Tuning a minibinder against EPSP synthase

The starting design is an 80-residue helical minibinder that rests mainly with its third and fourth helices against bacterial EPSP synthase (3-phosphoshikimate 1-carboxyvinyltransferase). All structures and binding outcomes here come from computer prediction, and none is measured.

Target sequence: MIRPQKLHNIEIPEELIPNIIDEIPILSILAARSEGTLVLRHASELRFKESDRIKAIVQNLRQIGVEVEEFEDGFQVCGPQSFKGGKITTFGDHRIAMSFAIADLLSDEPIEPDDPDCAAVSFPDFYHILKSVVQA

Starting design: MKKLKKILKKALKIAKENGEISEDEEKITEEFIDELLEVEENAPKSEIRRKIIEVYLKYVRKYGPIPIFSLLLIIFFAGL

Co-folded model of the target and the binder:
């Protein structure tokens, strides 16, 4: 039985999923540190990106000490929770790699990816924008 | 928040100069940044982070996806 916390839930309507699909990895990290529960459903498309991103998000959050419930078409995470660190698997997925590199900034112990270069190699446009901001 | 505001505004300016966003998208993005920065600074960080998610969802519901928003969320989250 799911807990009755509707007033603190952030449920994402099905029609909004296409608008946010690429931000779901970073949103999962943010949500784990946020007050309330992010409830994601209707997002089966995530399983067919660079990796199965639902599996990647759920597995890696659990690996760093975060309780998360997996659904066939999504997941939910109730925050705030601590990031305790640990080894995570990028699956060669640049958004997974970047999201958990950002999580490492707030982690009690290091978050160690299996492919530490994945984010840097896979994000040339992203790195270009960040470098331009720093130099400007 | 002052340093974060400068970084976010610079990121927007550079994206506009590089032709990566339209003028309409720039205006929407400026509103998004300003609203993110209005979040209560004295609140616990977990509540600030929740508000960031709520503001993000509000904007993408109203205006649809805007490509620069991923970068802005990352910058804001890293700056908290």
């Amino acid at each position: 039985m799911i807990r009755p916390q509707k007033l603190h839930n952030i449920e994402i309507p099905e029609e909004l999923i296409p608008n946010i699909i690429d931000e779901i990895p970073i949103l999962s990290i943010l949500a784990a540190r946020s007050e309330g529960t992010l409830v994601l459903r209707h997002a089966s498309e995530l399983r067919f990106k660079e990796s199965d991103r639902i599996k990647a998000i759920v597995q890696n959050l659990r690996q760093i000490g975060v309780e998360v419930e997996e659904f066939e078409d999504g997941f939910q995470v109730c925050g705030p929770q601590s990031f305790k660190g640990g080894k995570i698997t990028t699956f060669g997925d640049h958004r997974i790699a970047m999201s958990f590199a950002i999580a490492d900034l707030l982690s009690d112990e290091p978050i160690e990816p299996d492919d530490p270069d994945c984010a840097a190699v896979s994000f040339p446009d992203f790195y270009h924008i960040l470098k331009s901001v720093v130099q400007a | 928040m002052k340093k974060l505001k400068k970084i976010l505004k610079k990121a927007l300016k550079i994206a506009k100069e590089n032709g990566e966003i339209s003028e309409d998208e720039e205006k929407i993005t400026e509103e998004f940044i300003d609203e993110l920065l209005e979040v209560e600074e004295n609140a616990p960080k977990s509540e600030i982070r929740r508000k960031i998610i709520e503001v993000y969802l509000k904007y993408v519901r109203k205006y649809g996806p805007i490509p620069i928003f991923s970068l802005l969320l990352i910058i804001f989250f890293a700056g908290l």

Binder helix 3 runs from the target's Glu35 loop across Ile10, Leu30 and Leu16. Helix 4 covers the target's Ile26, Ile102 and Phe126, and helix 1 reaches Val133. Each trial mutates the parent, meaning the best design so far. Mutated residues always belong to the binder, and the partners they touch belong to the target.

Trial 1. What follows from lysine 10 to arginine, isoleucine 14 to leucine, arginine 49 to asparagine and serine 70 to arginine? Lys10 and Ile14 have no steady partners, Arg49 lies against Leu30, Ser34 and the like-charged Arg33, and Ser70 hydrogen-bonds to Glu23. Result: The set is strongly disfavored by the calculation. No reliable placement emerges, so there are no contacts to show which mutation is responsible.

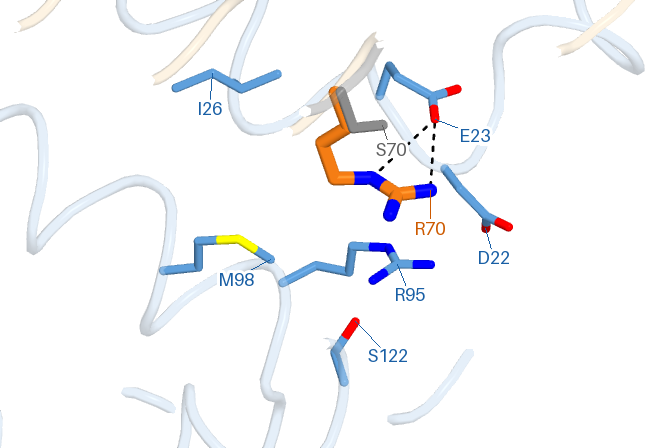
Serine 70 to arginine near target Asp22, Glu23 and Arg95, with the old side chain gray, the new one orange and target residues blue. Dashes in these pictures mark polar contacts in a single prediction; only those that persist from model to model count as bonds in the text.

Trial 2. How do isoleucine 53 to threonine and leucine 71 to isoleucine fare? Ile53 nestles against Ile10, Leu30 and Ala31, while Leu71 touches Phe126 and Ile129. Result: By the score, the pair is inferior. Thr53 keeps only Ile10, and Ile71 moves to Met98 and Phe123. A smaller, polar threonine probably fills its nonpolar site less well, though either mutation could contribute.

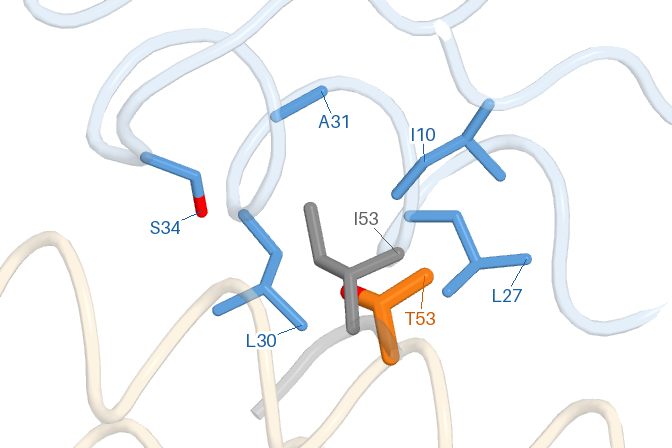
Isoleucine 53 to threonine, with target Ile10, Leu30 and Ala31.

Trial 3. What about isoleucine 14 to glutamine, serine 46 to lysine, arginine 49 to leucine and leucine 57 to isoleucine? Ile14 has no regular partner, and Ser46 sits by Ser34, Glu35 and Pro80, its backbone bonded to that of Glu35. Arg49 meets Leu30, Arg33 and Ser34, and Leu57 meets Leu16 and Ile20. Result: The calculation heavily disfavors this variant. The binder finds no dependable position, leaving the cause open.

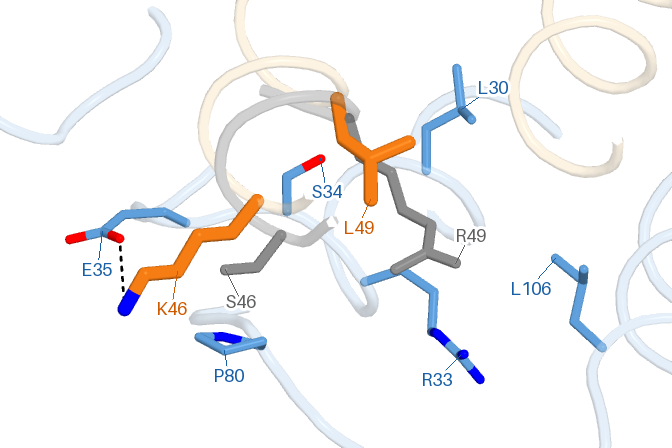
Arginine 49 to leucine and serine 46 to lysine, with target Leu30, Arg33, Glu35 and Pro80.

Trial 4. What do arginine 50 to glutamate and serine 70 to threonine do? Arg50 hydrogen-bonds to the backbones of His8 and Glu35 and leans on Ile10, while Ser70 bonds to Glu23. Result: The design is far inferior by the score, and its placement is uncertain. Glutamate cannot donate hydrogen bonds to backbone carbonyls and brings negative charge near Glu35, making it a plausible but unproven cause.

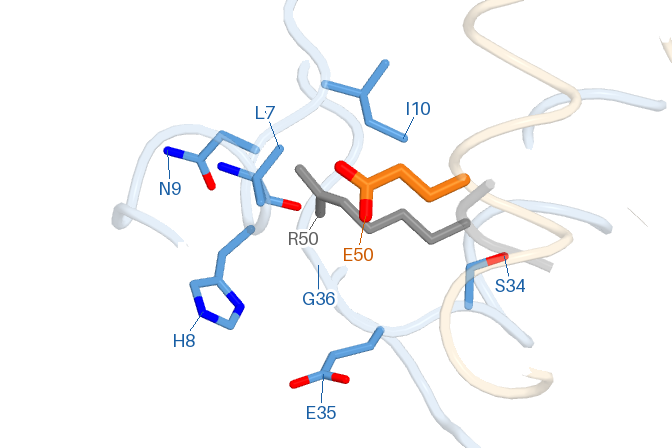
Arginine 50 to glutamate, with target His8, Ile10 and Glu35.

Trial 5. Where do lysine 10 to proline, arginine 50 to histidine, serine 70 to valine and isoleucine 75 to valine lead? Lys10 and Ile75 lack steady contacts, Arg50 bridges His8 and Glu35, and Ser70 bonds to Glu23. Result: The score is about level, and the parent stays. The binder shifts, yet His50 keeps both hydrogen bonds to the target backbone and touches Leu7 and Ile10. Val70 grazes Glu23 and Ile26, Val75 grazes Leu130, and Pro10 has no steady partner. Histidine can apparently stand in as a donor here.

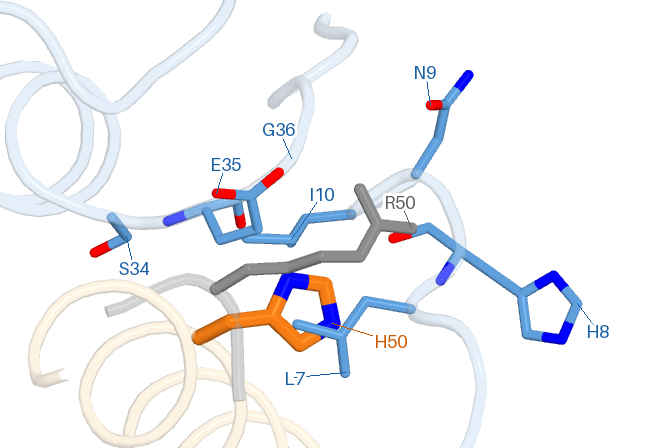
Arginine 50 to histidine, with target Leu7, His8, Ile10 and Glu35.

Trial 6. How does the design respond to leucine 57 to lysine and arginine 61 to methionine? Both original residues rest on Leu16, and Leu57 also reaches Ile20. Result: The pair is sharply disfavored by the calculation, with no trustworthy binding arrangement. Placing lysine's charge on a nonpolar patch may be costly, but the mutations are not tested separately.

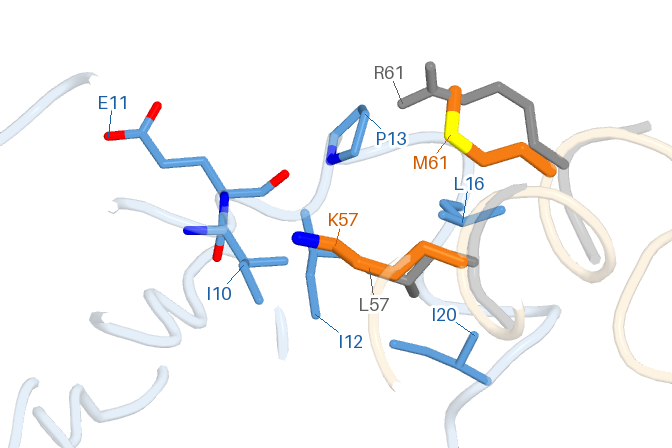
Leucine 57 to lysine and arginine 61 to methionine near target Leu16 and Ile20, with the variant laid onto the parent's pose.

Trial 7. What happens with isoleucine 74 to proline? Ile74, in helix 4, contacts Ile26, Ile102 and Phe126. Result: The calculation favors it, and this becomes the parent. Pro74 keeps Ile26 and Ile102 but leaves Phe126, so the contacts do not explain the gain. Proline often bends a helix, and might seat this one differently.

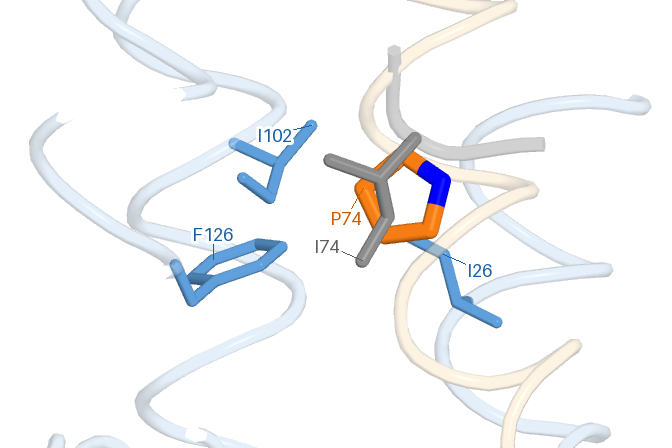
Isoleucine 74 to proline, with target Ile26, Ile102 and Phe126.

Trial 8. What comes of leucine 71 to asparagine and glycine 79 to phenylalanine? Leu71 now lies against Phe123 and Phe126, and Gly79 just brushes Val133. Result: Superior by the score, both mutations are carried forward. Asn71 touches Pro124, Phe126 and Tyr127, and its backbone hydrogen-bonds to Tyr127. Phe79 has no steady partner, while binder Lys10 gains Val133. The new bond may help, although the credit cannot be divided.

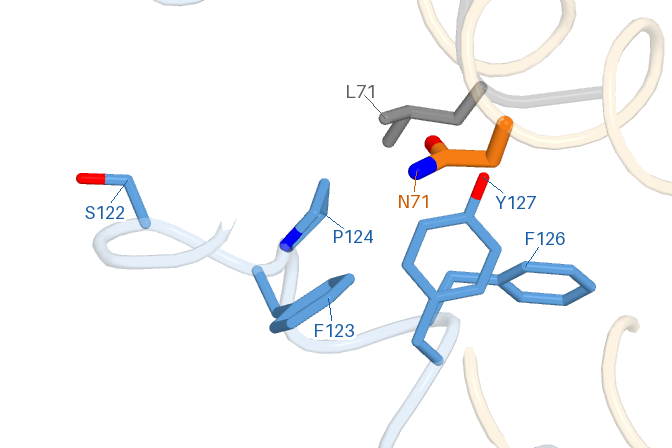
Leucine 71 to asparagine, with target Pro124, Phe126 and Tyr127.

Trial 9. What is the effect of glutamate 20 to leucine, arginine 49 to asparagine, serine 70 to arginine and alanine 78 to isoleucine? Glu20 sits near Asp125 and Arg49 near Arg33, each a pairing of like charges. Ser70 bonds to Glu23 and Arg95, and Ala78 skims Leu105. Result: This set is favored by the calculation and becomes the parent. Leu20 stays against Asp125, Asn49 bonds to the Arg33 backbone, and Ile78 reaches Ile102 and Leu105. Arg70 forms salt bridges with Asp22 and Glu23, despite nearby Arg95. Better charge matching and fuller packing probably help together. Asn49 and Arg70 also appear in trial 1, so their value may depend on the surrounding sequence.

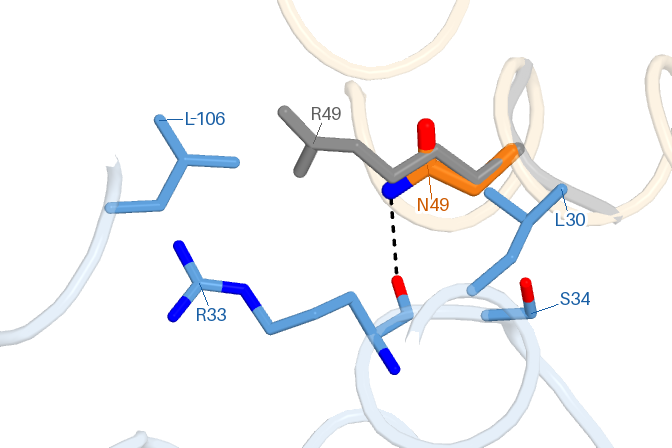
Arginine 49 to asparagine, with target Leu30, Arg33 and Ser34.

Trial 10. What does serine 46 to lysine do alone? Ser46 touches Ser34 and Pro80 and bonds to Glu35 through both backbone and side chain. Result: It is far inferior by the score. Lys46 only grazes Glu35, binder Asn49 loses its packing against Leu30 and Arg33, and binder Arg50 loses its bond to His8. In this parent, the longer side chain seems to unseat the start of helix 3.

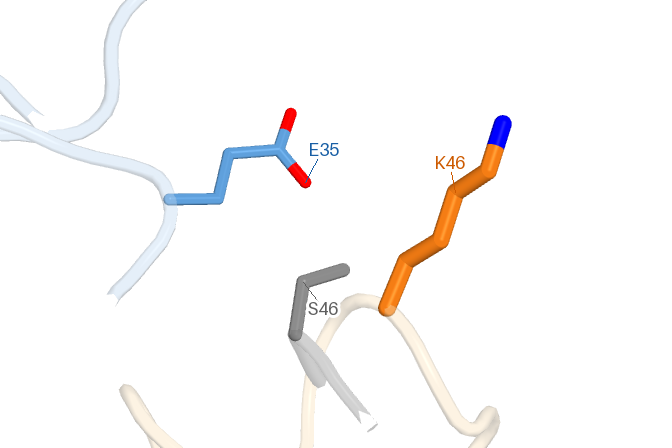
Serine 46 to lysine beside target Glu35, with the old binder laid onto the new pose.

Trial 11. How do glutamate 47 to proline and phenylalanine 77 to lysine fare? Glu47 hardly reaches Glu35, while Phe77 sits among Ile29, Leu30, Arg33, Ile102 and Leu106. Result: The calculation strongly disfavors them. Lys77 retains only Ile102, Pro47 meets Pro80, and binder Ser46 loses its bonds to Glu35. Lysine probably suits the largely nonpolar pocket poorly, though proline may also disturb helix 3.

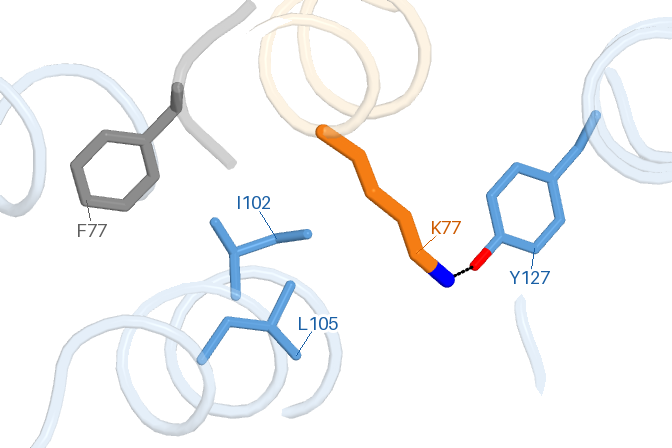
Phenylalanine 77 to lysine, with target Ile102, Leu105 and Tyr127 and the old binder laid onto the new pose.

Trial 12. What about leucine 8 to tyrosine, alanine 11 to valine, arginine 50 to lysine and leucine 73 to phenylalanine? Leu8 brushes Leu130, Ala11 fits against Phe126 and Leu130, and Arg50 bridges His8 and Glu35. Leu73 lightly touches Glu23, Ile26, Leu27 and Leu30. Result: By the score, the variant is greatly inferior. The binder shifts, and Tyr8 and Val11 have no steady partners. Lys50 bonds to His8 but loses Glu35, while Phe73 presses on Glu23 and Ile26. Added bulk may push helix 1 away, but no mutation is isolated.

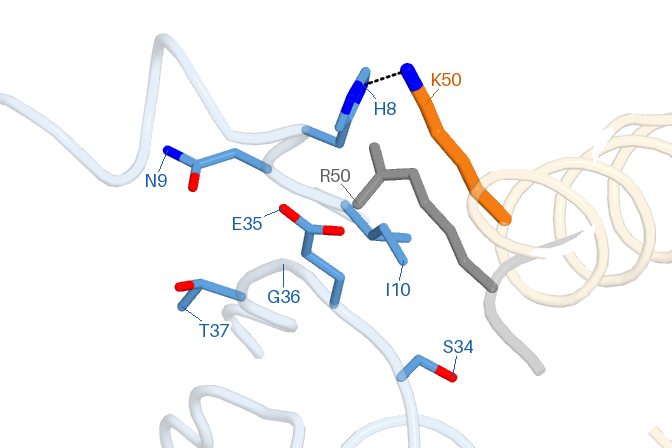
Arginine 50 to lysine, with target His8, Ile10 and Glu35.

Trial 13. What follows from isoleucine 14 to glutamate and glutamate 54 to glutamine? Ile14 now rests on Ile129, and Glu54 skims Ile10. Result: The pair is heavily disfavored by the calculation. Without a reliable placement, contacts cannot tell the two mutations apart.

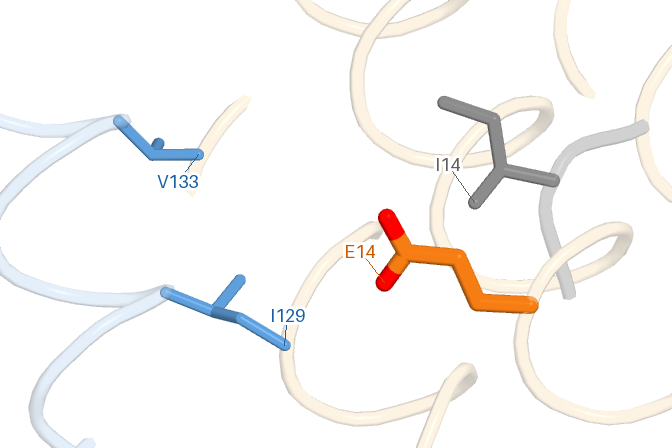
Isoleucine 14 to glutamate, with target Ile129 and Val133.

Trial 14. And isoleucine 14 to glutamate by itself, at that same Ile129 contact? Result: It too is far inferior by the score, again with no settled position. This mutation alone is enough for the loss, probably because a charged carboxylate is costly against a nonpolar surface.

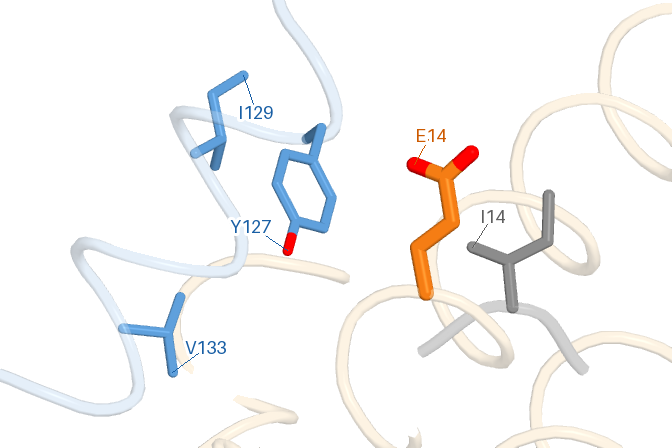
Isoleucine 14 to glutamate, with target Tyr127, Ile129 and Val133.

Trial 15. What comes of serine 46 to lysine, glutamate 54 to glutamine, arginine 61 to alanine and proline 74 to isoleucine? Ser46 bonds to Glu35, Glu54 skims Ile10, Arg61 pairs with Glu15 and touches Leu16, and Pro74 contacts Ile26 and Ile102. Result: The calculation disfavors the set, though less severely than Lys46 alone. Here Lys46 keeps its neighbors and forms a salt bridge with Glu35, so lysine can fit in some settings. Gln54 and Ile74 keep the same partners. Ala61 gives up Glu15 and binder Arg70 loses Asp22, which may contribute to the decline.

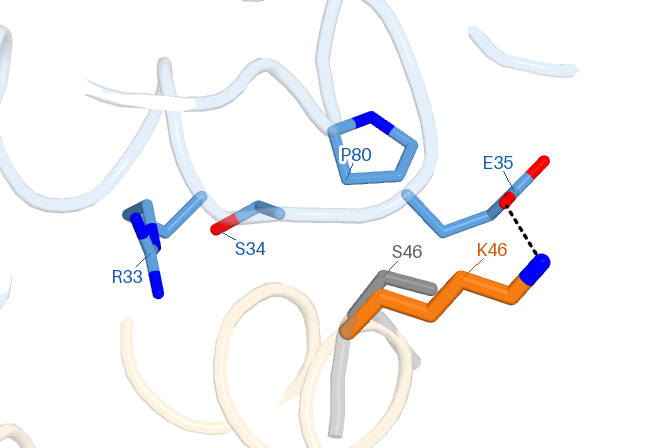
Serine 46 to lysine, with target Ser34, Glu35 and Pro80.

Trial 16. What do isoleucine 7 to alanine and glutamate 54 to glutamine do? Ile7 covers Val133 and Val134, and Glu54 lies lightly on Ile10. Result: The design is inferior by the score. Ala7 only brushes Leu130, Val133 and Val134, while Gln54 still skims Ile10. Lost nonpolar packing at position 7 is the likelier cause, though it is not isolated.

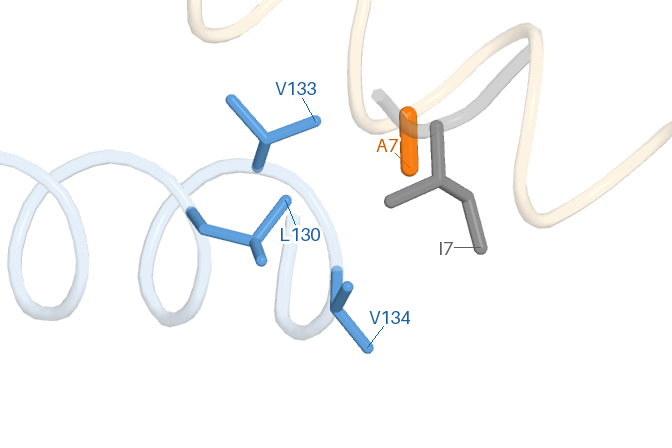
Isoleucine 7 to alanine, with target Leu130, Val133 and Val134.

Trial 17. How does lysine 10 to arginine fare alone? Lys10 lies against Val133. Result: The score is essentially unchanged, and the parent is retained. Arg10 keeps that contact, suggesting that either long side chain can serve.

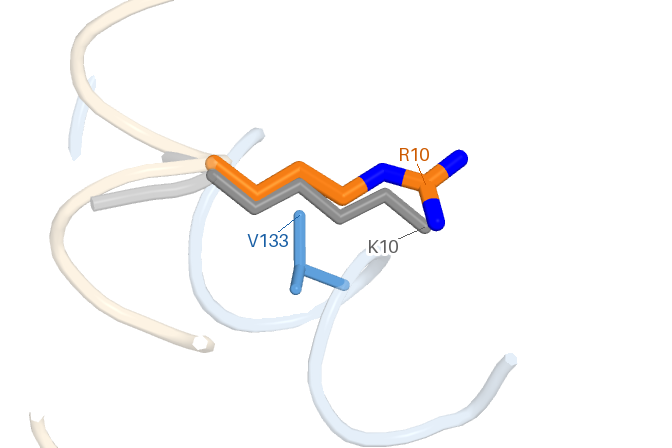
Lysine 10 to arginine beside target Val133.

The best design is that of trial 9, carrying Leu20, Asn49, Arg70, Asn71, Pro74, Ile78 and Phe79. It is far superior to the start by the score, with a confidently predicted interface.

Final design: MKKLKKILKKALKIAKENGLISEDEEKITEEFIDELLEVEENAPKSEINRKIIEVYLKYVRKYGPIPIFRNLLPIFFIFL

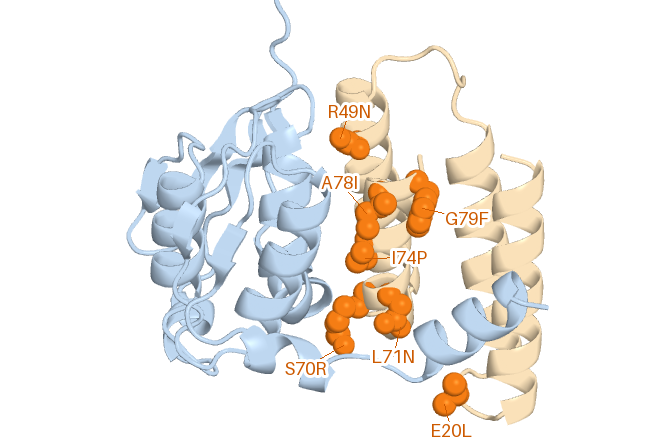
The whole final complex, with the target pale blue, the binder pale orange and side chains that differ from the start as orange spheres.

What does this target want from a binder? The predictions favor broad nonpolar coverage. Binder Ile7, Ala11 and Ile14 cover the target helix running from Phe126 to Val134, and binder Ile53 and Leu57 cover the target's Ile10, Leu30 and Leu16. Binder Pro74, Phe77 and Ile78 gather around the target's Ile102.

Around that core, the predictions favor matched polar groups: a small serine at binder position 46, a donor such as arginine or histidine at 50, asparagines at 49 and 71, and arginines at 61 and 70 facing target acids. They disfavor glutamate at 14 and, in the best design, lysine at 46. Less certainly, because the mutations come in groups, they advise against charge at 57 or 77, an acid at 50, smaller side chains at 7 or 53, and extra bulk at 8 and 11.